The surface this antibody Fv covers on its target, a DUF2283 domain-containing protein, is a patch of beta strands and neighboring loops, with an arginine at the center of the contacts and aspartates and serines around it. Every structure and outcome here is computed, and none rests on a binding measurement.

Here is the target: MRKTFDPDASAIYVYVDENADVTRSVSFCDSISIDFASDSHPVGIEVLAVDEAGVPLDMTQIHHALAKHPFPAGAAELIAQPCAPVANL

And here is the starting Fv: VH: EVKLEESGGGLVQPGGSMKLSCVASGFSLSKALVNWVRQSPEKGLDWVAEIMTKGSNYVTHYAESVKGRFTISRDDSKNSVYLQMNNLRPEDTGIYYCTPLYNNHWYWGQGTLVTVSA VL: DVVMTQTPLSLPVSLGDQASISCRSSQSLVRHGGRTFLHWFLQKPGQSPKLLIYKVSNRASGVPERFSGSGSGTDFTLKISRVEAEDLGVYFCSQSSYETITFGGGTKLEIK

This is the structural model for those sequences.
């Protein structure tokens, strides 16, 4: 799994399968959407409402989404992990 | 050849119940998420419900207009999807299509007519 | 819910004409990676709908090259370069970028 952060959109994305063709995208709630491959297994999750380090402001709905959808172990930890700050460059 | 057969439609009074079936041949429904979509002159095409695959824990979604009244289910061993409809209303009248999605292809059956009228 | 607005409602043509059908969404259909789940269906008289175009511009298998889709964000177009008799029917756009799937009201392509 790999996490990316788009500070302009205030969004993070976690890839489960980076090369999968996405055939369906579903909003779990206002701040969480899940992408699905051709056989409908989850291949990515987008989270809005993150801070300047790419950390979600609230993990409650994220835990609900991860309980409902079969993401690999460690997904919650990666979502909560701060991204490298631009100032360290 | 992919073939989808919807059945179980008919005439029912308001407040009644009905169960629709969709059976596939030439294609394994276990690979596809499946939607029910209905069509009427008044509303056009109107999405009803979705059931995802085993790979997504069979998650379901419902249109707000049917939530709590309709239940989508599947039996992959019978290559079938079902729609249980309870507390039917006249505005539920229409042709109901089973619409699997697999590999960016939206399949459509021939539809089964549901008429809700006194 | 995302409202899908199609224009025109009726499109009379002569065979061999170019036809253009517009679909507008009330919200952006763009998802992660620029993916846009906007589709086009054709319902011929007495038949169920069939997929023509998926994800804006991809033709479904067996769909002739005279059909093309384009657009982005909220504005989308289906074009038929040379209308044939088999192309007559009602065209629907649809979006599946959100949990609630929604359809346009349809455009009837008919002979003048």
């Amino acid at each position: 799994m790999r996490k990316t952060f788009d500070p302009d959109a205030s969004a993070i994305y976690v890839y489960v399968d980076e090369n999968a063709d996405v055939t369906r995208s579903v909003s779990f709630c206002d701040s969480i959407s899940i992408d699905f491959a051709s056989d409908s297994h989850p291949v990515g999750i987008e989270v809005l409402a993150v801070d300047e380090a790419g950390v979600p402001l609230d993990m409650t709905q994220i835990h609900h989404a991860l309980a409902k959808h079969p993401f690999p172990a460690g997904a919650a930890e990666l979502i909560a992990q701060p991204c490298a700050p631009v100032a360290n460059l | 050849e992919v073939k989808l057969e919807e059945s179980g439609g008919g005439l029912v009074q308001p407040g009644g119940s009905m169960k629709l079936s969709c059976v596939a041949s030439g294609f394994s429904l276990s690979k596809a998420l499946v939607n029910w979509v209905r069509q009427s002159p008044e509303k056009g095409l109107d999405w009803v419900a979705e059931i995802m695959t085993k790979g997504s824990n069979y998650v379901t979604h419902y249109a707000e207009s049917v939530k709590g009244r309709f239940t989508i289910s599947r039996d992959d061993s019978k290559n079938s999807v079902y729609l249980q409809m309870n507390n039917l209303r006249p505005e539920d009248t229409g042709i109901y299509y089973c619409t699997p999605l697999y590999n960016n292809h939206w399949y459509w059956g021939q539809g089964t007519l549901v008429t809700v009228s006194a | 819910d995302v409202v899908m607005t199609q224009t025109p409602l009726s499109l009379p043509v002569s065979l061999g004409d170019q036809a253009s059908i517009s679909c507008r969404s009330s919200q952006s259909l763009v998802r992660h990676g620029g993916r846009t789940f906007l589709h086009w269906f054709l319902q011929k008289p007495g038949q169920s709908p069939k997929l023509l175009i998926y994800k804006v511009s991809n033709r479904a298998s067996g769909v002739p090259e005279r059909f093309s889709g384009s657009g982005s964000g909220t504005d989308f177009t289906l074009k038929i370069s040379r209308v044939e008799a088999e192309d007559l029917g009602v065209y629907f756009c649809s979006q599946s970028s959100y949990e609630t799937i929604t359809f346009g009201g349809g455009t009837k392509l008919e002979i003048k």

We write H: and L: for the binder's heavy and light chains and leave target residues unprefixed, numbering each chain sequentially. Each candidate is built on the incumbent, the best design so far, and compared with it.

## Candidate 1: H:N57Q

We start with H:N57Q in CDR-H2, and the predicted effect on binding is unfavorable. Asparagine hydrogen-bonds to the backbone of K68 and rests against P70, while glutamine keeps only the P70 contact. The extra methylene probably carries the amide out of position. We keep asparagine.

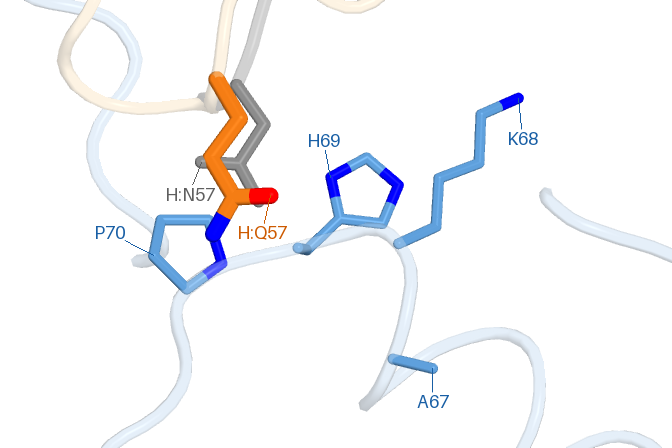
H:N57Q beside K68, H69 and P70, with the old side chain gray, the new one orange and target residues blue. Each close-up shows one of several predicted models, with close polar atoms joined by dashes; the text goes by what most predictions agree on, which may be fewer bonds.

## Candidate 2: H:T53S

Between the incumbent and the H:T53S variant, the better predicted binder is the variant. In CDR-H2, threonine lies against D39 and S40 and hydrogen-bonds to the D39 backbone. Serine keeps that bond and adds backbone and side-chain bonds to S40, while H:S56 gains contact with F36 and a hydrogen bond to H69. Shedding the methyl may let the loop settle closer. Serine carries forward.

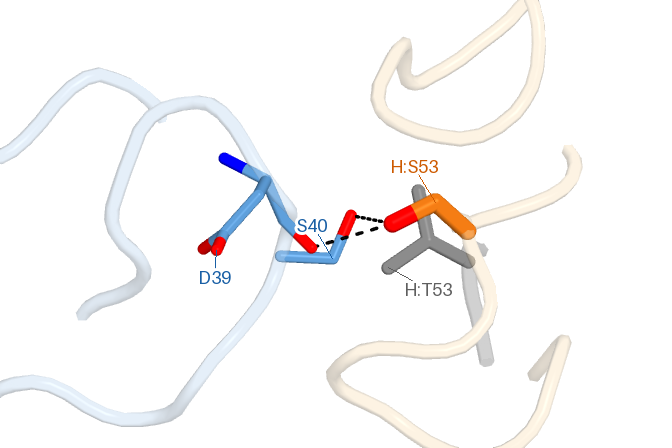
H:T53S beside D39 and S40.

## Candidate 3: H:S53E

At the same position, H:S53E likely disfavors complex formation, and strongly. Serine bonds to D39 and S40, but the glutamate variant cannot be placed reliably, so we have no new contacts to read. A long, negative side chain plausibly crowds this loop and repels D39. Serine stays.

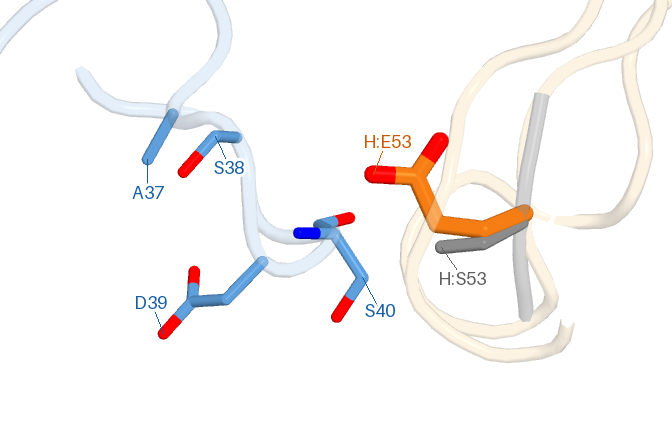
H:S53E with A37, S38, D39 and S40.

## Candidate 4: H:K31N

For H:K31N in CDR-H1, the computed call on binding is neutral. Lysine and asparagine both lean on D39, which suggests the positive charge contributes little. H:S56 loses its bond to the S40 backbone without evident cost. We keep lysine.

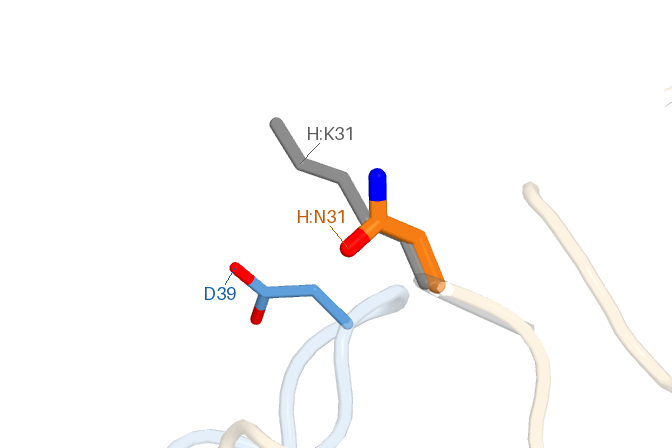
H:K31N next to D39.

## Candidate 5: H:M52F and L:Y98Q

Set the variant carrying H:M52F and L:Y98Q against the incumbent, and the variant is expected to bind better. In CDR-H2, methionine touches F36, while phenylalanine offers it an aromatic partner and also reaches S40. In CDR-L3, glutamine bonds to R24 through its backbone, just as tyrosine does.

Nearby, L:S97 gains a backbone-to-backbone hydrogen bond with S27, and L:E99 loses its backbone bond to R24. We cannot divide the credit between the substitutions, and both carry forward.

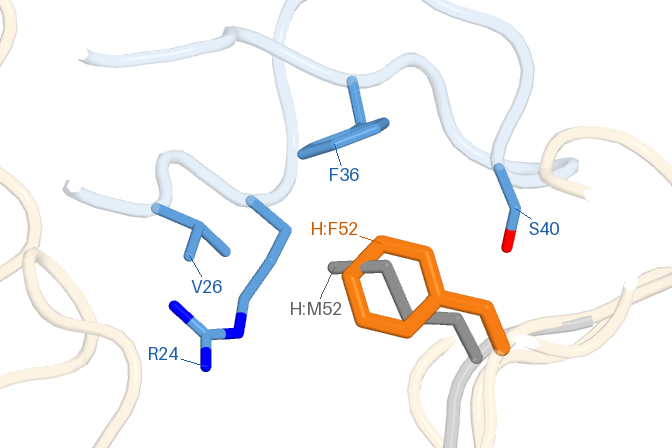
H:M52F among R24, V26, F36 and S40.

## Candidate 6: H:N103D

H:N103D in CDR-H3 likely leaves complex formation about where it is. Asparagine hydrogen-bonds to S38 through both backbone and side chain. Aspartate keeps only the backbone bond, and H:N57 picks up contact with P70. The side-chain bond seems to be worth little. Asparagine remains.

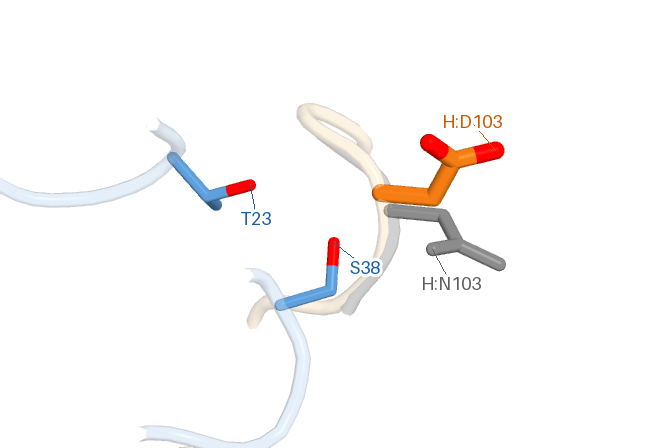
H:N103D near T23 and S38.

## Candidate 7: H:Y102H

Next door is H:Y102H, and the prediction for binding is neutral. Tyrosine sits against S38, which the smaller histidine only grazes. That packing apparently bears little load, and the incumbent stands.

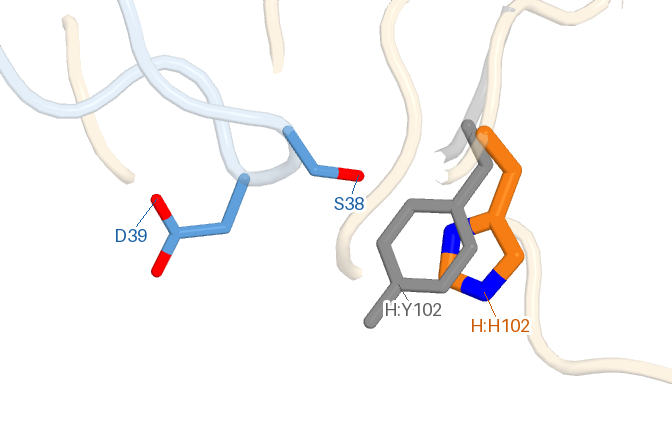
H:Y102H with S38 and D39.

## Candidate 8: L:R31L

Of the incumbent and the L:R31L variant, the better modelled binder is the incumbent. This CDR-L1 arginine lies along S25 and hydrogen-bonds to S27, whereas leucine merely brushes S25. The bond from L:S97 to S27 and the packing of L:S96 against R24 also go, although L:E99 regains its backbone bond to R24. These strand serines seem to suit a long, polar partner, so arginine stays.

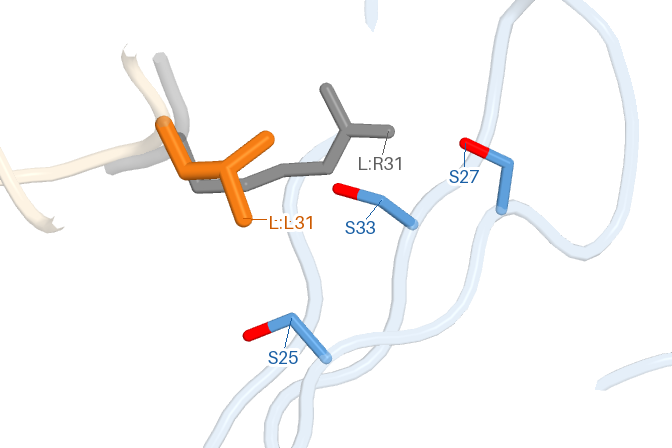
L:R31L beside S25, S27 and S33.

## Candidate 9: H:N103S

H:N103S likely makes little difference to complex formation. Serine reproduces asparagine's backbone and side-chain bonds to S38. Asparagine, aspartate and serine thus fare alike, perhaps because all preserve the backbone bond. We stay with asparagine.

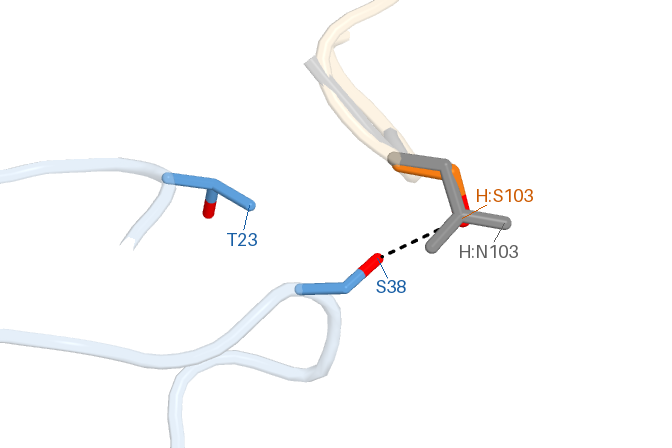
H:N103S near T23 and S38.

## Candidate 10: L:H32F

When L:H32F in CDR-L1 is evaluated for binding, the computed call is neutral. Histidine nestles against Y13 and Y15 and hydrogen-bonds to Y15. Phenylalanine gives up that bond, keeps both aromatic neighbors and touches E46. Added packing may offset the lost bond. Histidine is retained.

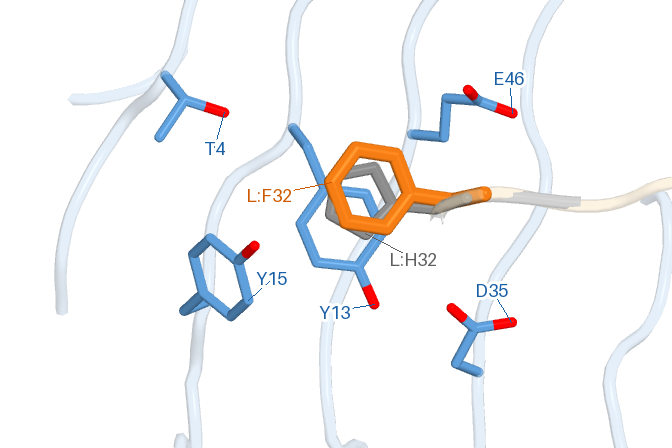
L:H32F among Y13, Y15 and E46.

## Candidate 11: H:V59Y and L:F37S

Between the incumbent and the variant with H:V59Y and L:F37S, the incumbent is predicted to bind far better. The CDR-H2 valine touches H69, and the CDR-L1 phenylalanine spans V22, T23, R24 and S25. The variant has no trustworthy bound arrangement. Serine may strip away that broad cover, or tyrosine may crowd H69, but we cannot separate the two. Neither is kept.

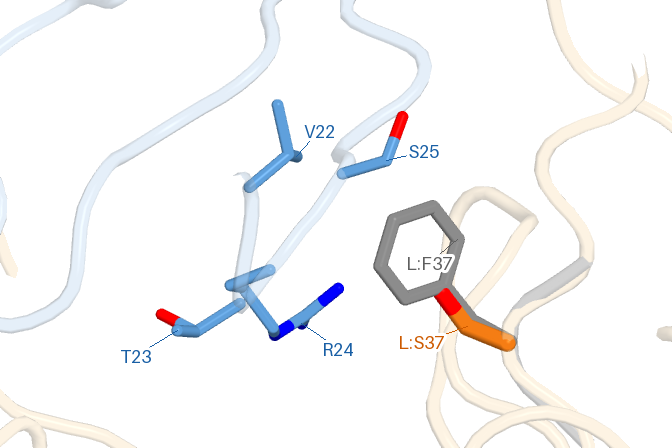
L:F37S, laid onto the incumbent's pose, with V22, T23, R24 and S25.

## Candidate 12: L:E99P

L:E99P in CDR-L3 likely disfavors complex formation. Glutamate rests on V26. Proline touches S27 instead and makes a backbone bond to R24, while L:S97 loses its backbone pairing with S27. The rigid ring may bend the loop away from that pairing. Glutamate stays.

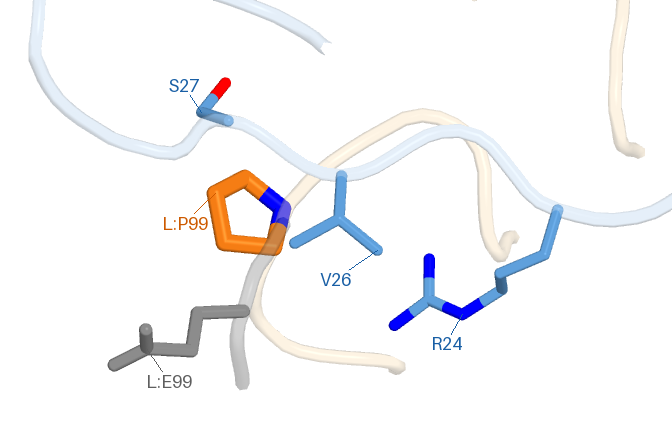
L:E99P beside R24, V26 and S27.

## Candidate 13: L:K55N

For L:K55N in CDR-L2, the predicted effect on binding is unfavorable. Lysine forms a salt bridge with D21 and a hydrogen bond to the V22 backbone, while the shorter, uncharged asparagine holds no lasting contact.

The losses spread to the H:N104 bond with D21, the L:R35 salt bridge with D35 and the L:S96 packing against R24. Lysine's reach and charge appear to steady this whole region, and we keep it.

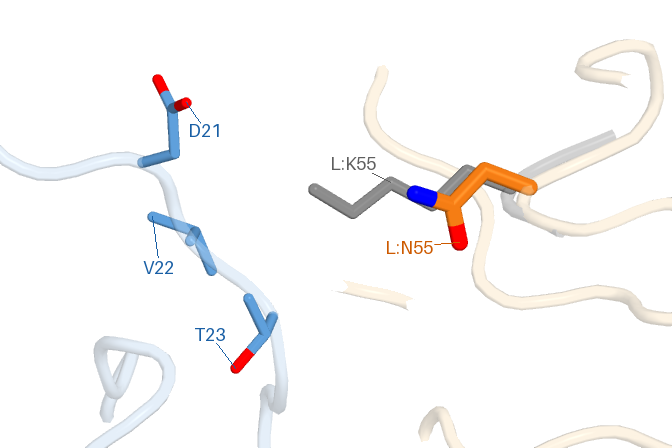
L:K55N with D21, V22 and T23.

## Candidate 14: H:E50Q and L:H32L

Compare the variant bearing H:E50Q and L:H32L with the incumbent, and the incumbent is expected to bind much better. In CDR-H2, glutamine reduces the salt bridge with R24 to a hydrogen bond. In CDR-L1, leucine leaves Y15, keeps Y13, touches D6, A11 and E46, and bonds to E46 through its backbone. L:R31 trades its S25 contact for a bond to S33.

Since phenylalanine is tolerated in place of L:H32, we might suspect the lost charge. But leucine also removes the aromatic ring, so the cause stays open. Both are dropped.

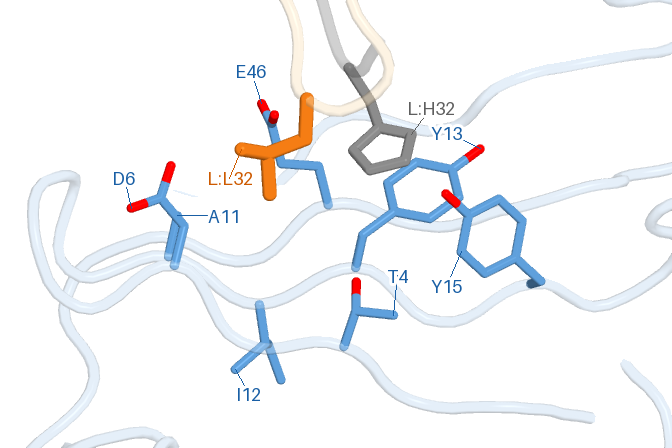
L:H32L among D6, A11, Y13, Y15 and E46.

## Candidate 15: L:S97T

L:S97T in CDR-L3 likely favors complex formation. Threonine keeps serine's backbone pairing with S27 and adds further backbone hydrogen bonding to that residue. H:L101 gains contact with R24, while L:F37 lets go of T23. Because the bonding runs through the backbone, the branched side chain may help by shaping the loop. Threonine carries forward.

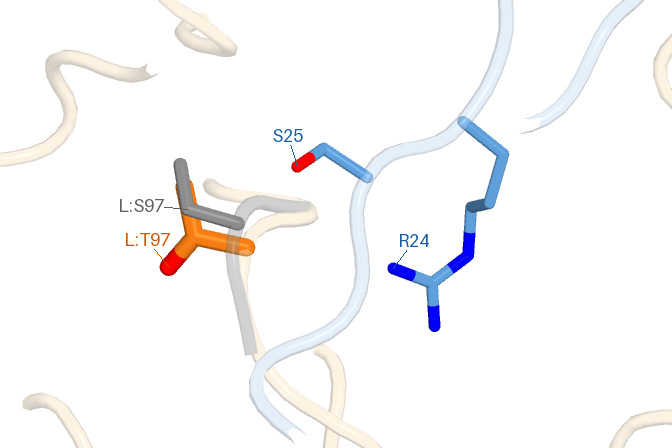
L:S97T near R24 and S25.

## The design and its target

The best design overall carries H:M52F, H:T53S, L:S97T and L:Y98Q. It is predicted to bind far better than the start, with a confidently modelled interface.

Here is its sequence: VH: EVKLEESGGGLVQPGGSMKLSCVASGFSLSKALVNWVRQSPEKGLDWVAEIFSKGSNYVTHYAESVKGRFTISRDDSKNSVYLQMNNLRPEDTGIYYCTPLYNNHWYWGQGTLVTVSA VL: DVVMTQTPLSLPVSLGDQASISCRSSQSLVRHGGRTFLHWFLQKPGQSPKLLIYKVSNRASGVPERFSGSGSGTDFTLKISRVEAEDLGVYFCSQSTQETITFGGGTKLEIK

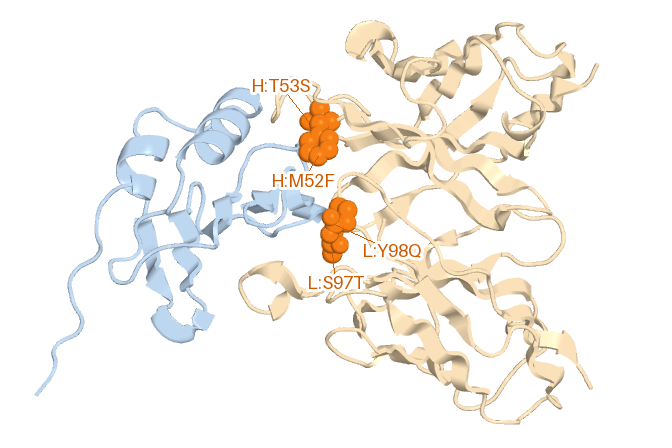
The whole complex, with the target pale blue, the binder pale orange and the substituted side chains as orange spheres.

So what does this target want? The predictions favor complementary charges, with H:E50 facing R24 and L:K55 facing D21. Along the strand, they favor the long hydrogen-bond donor L:R31, aromatic cover from L:F37, and L:T97 pairing its backbone with S27. Toward F36, D39 and S40, they favor aromatic H:F52 beside small, polar H:S53. The cases for H:E50, L:F37 and H:F52 rest on paired substitutions and are less certain.

There appears to be latitude at H:K31, H:Y102 and H:N103, and for another aromatic ring at L:H32. The predictions argue against a long acidic side chain in place of H:S53, a longer amide at H:N57, proline at L:E99, and shorter, uncharged replacements for L:R31 or L:K55.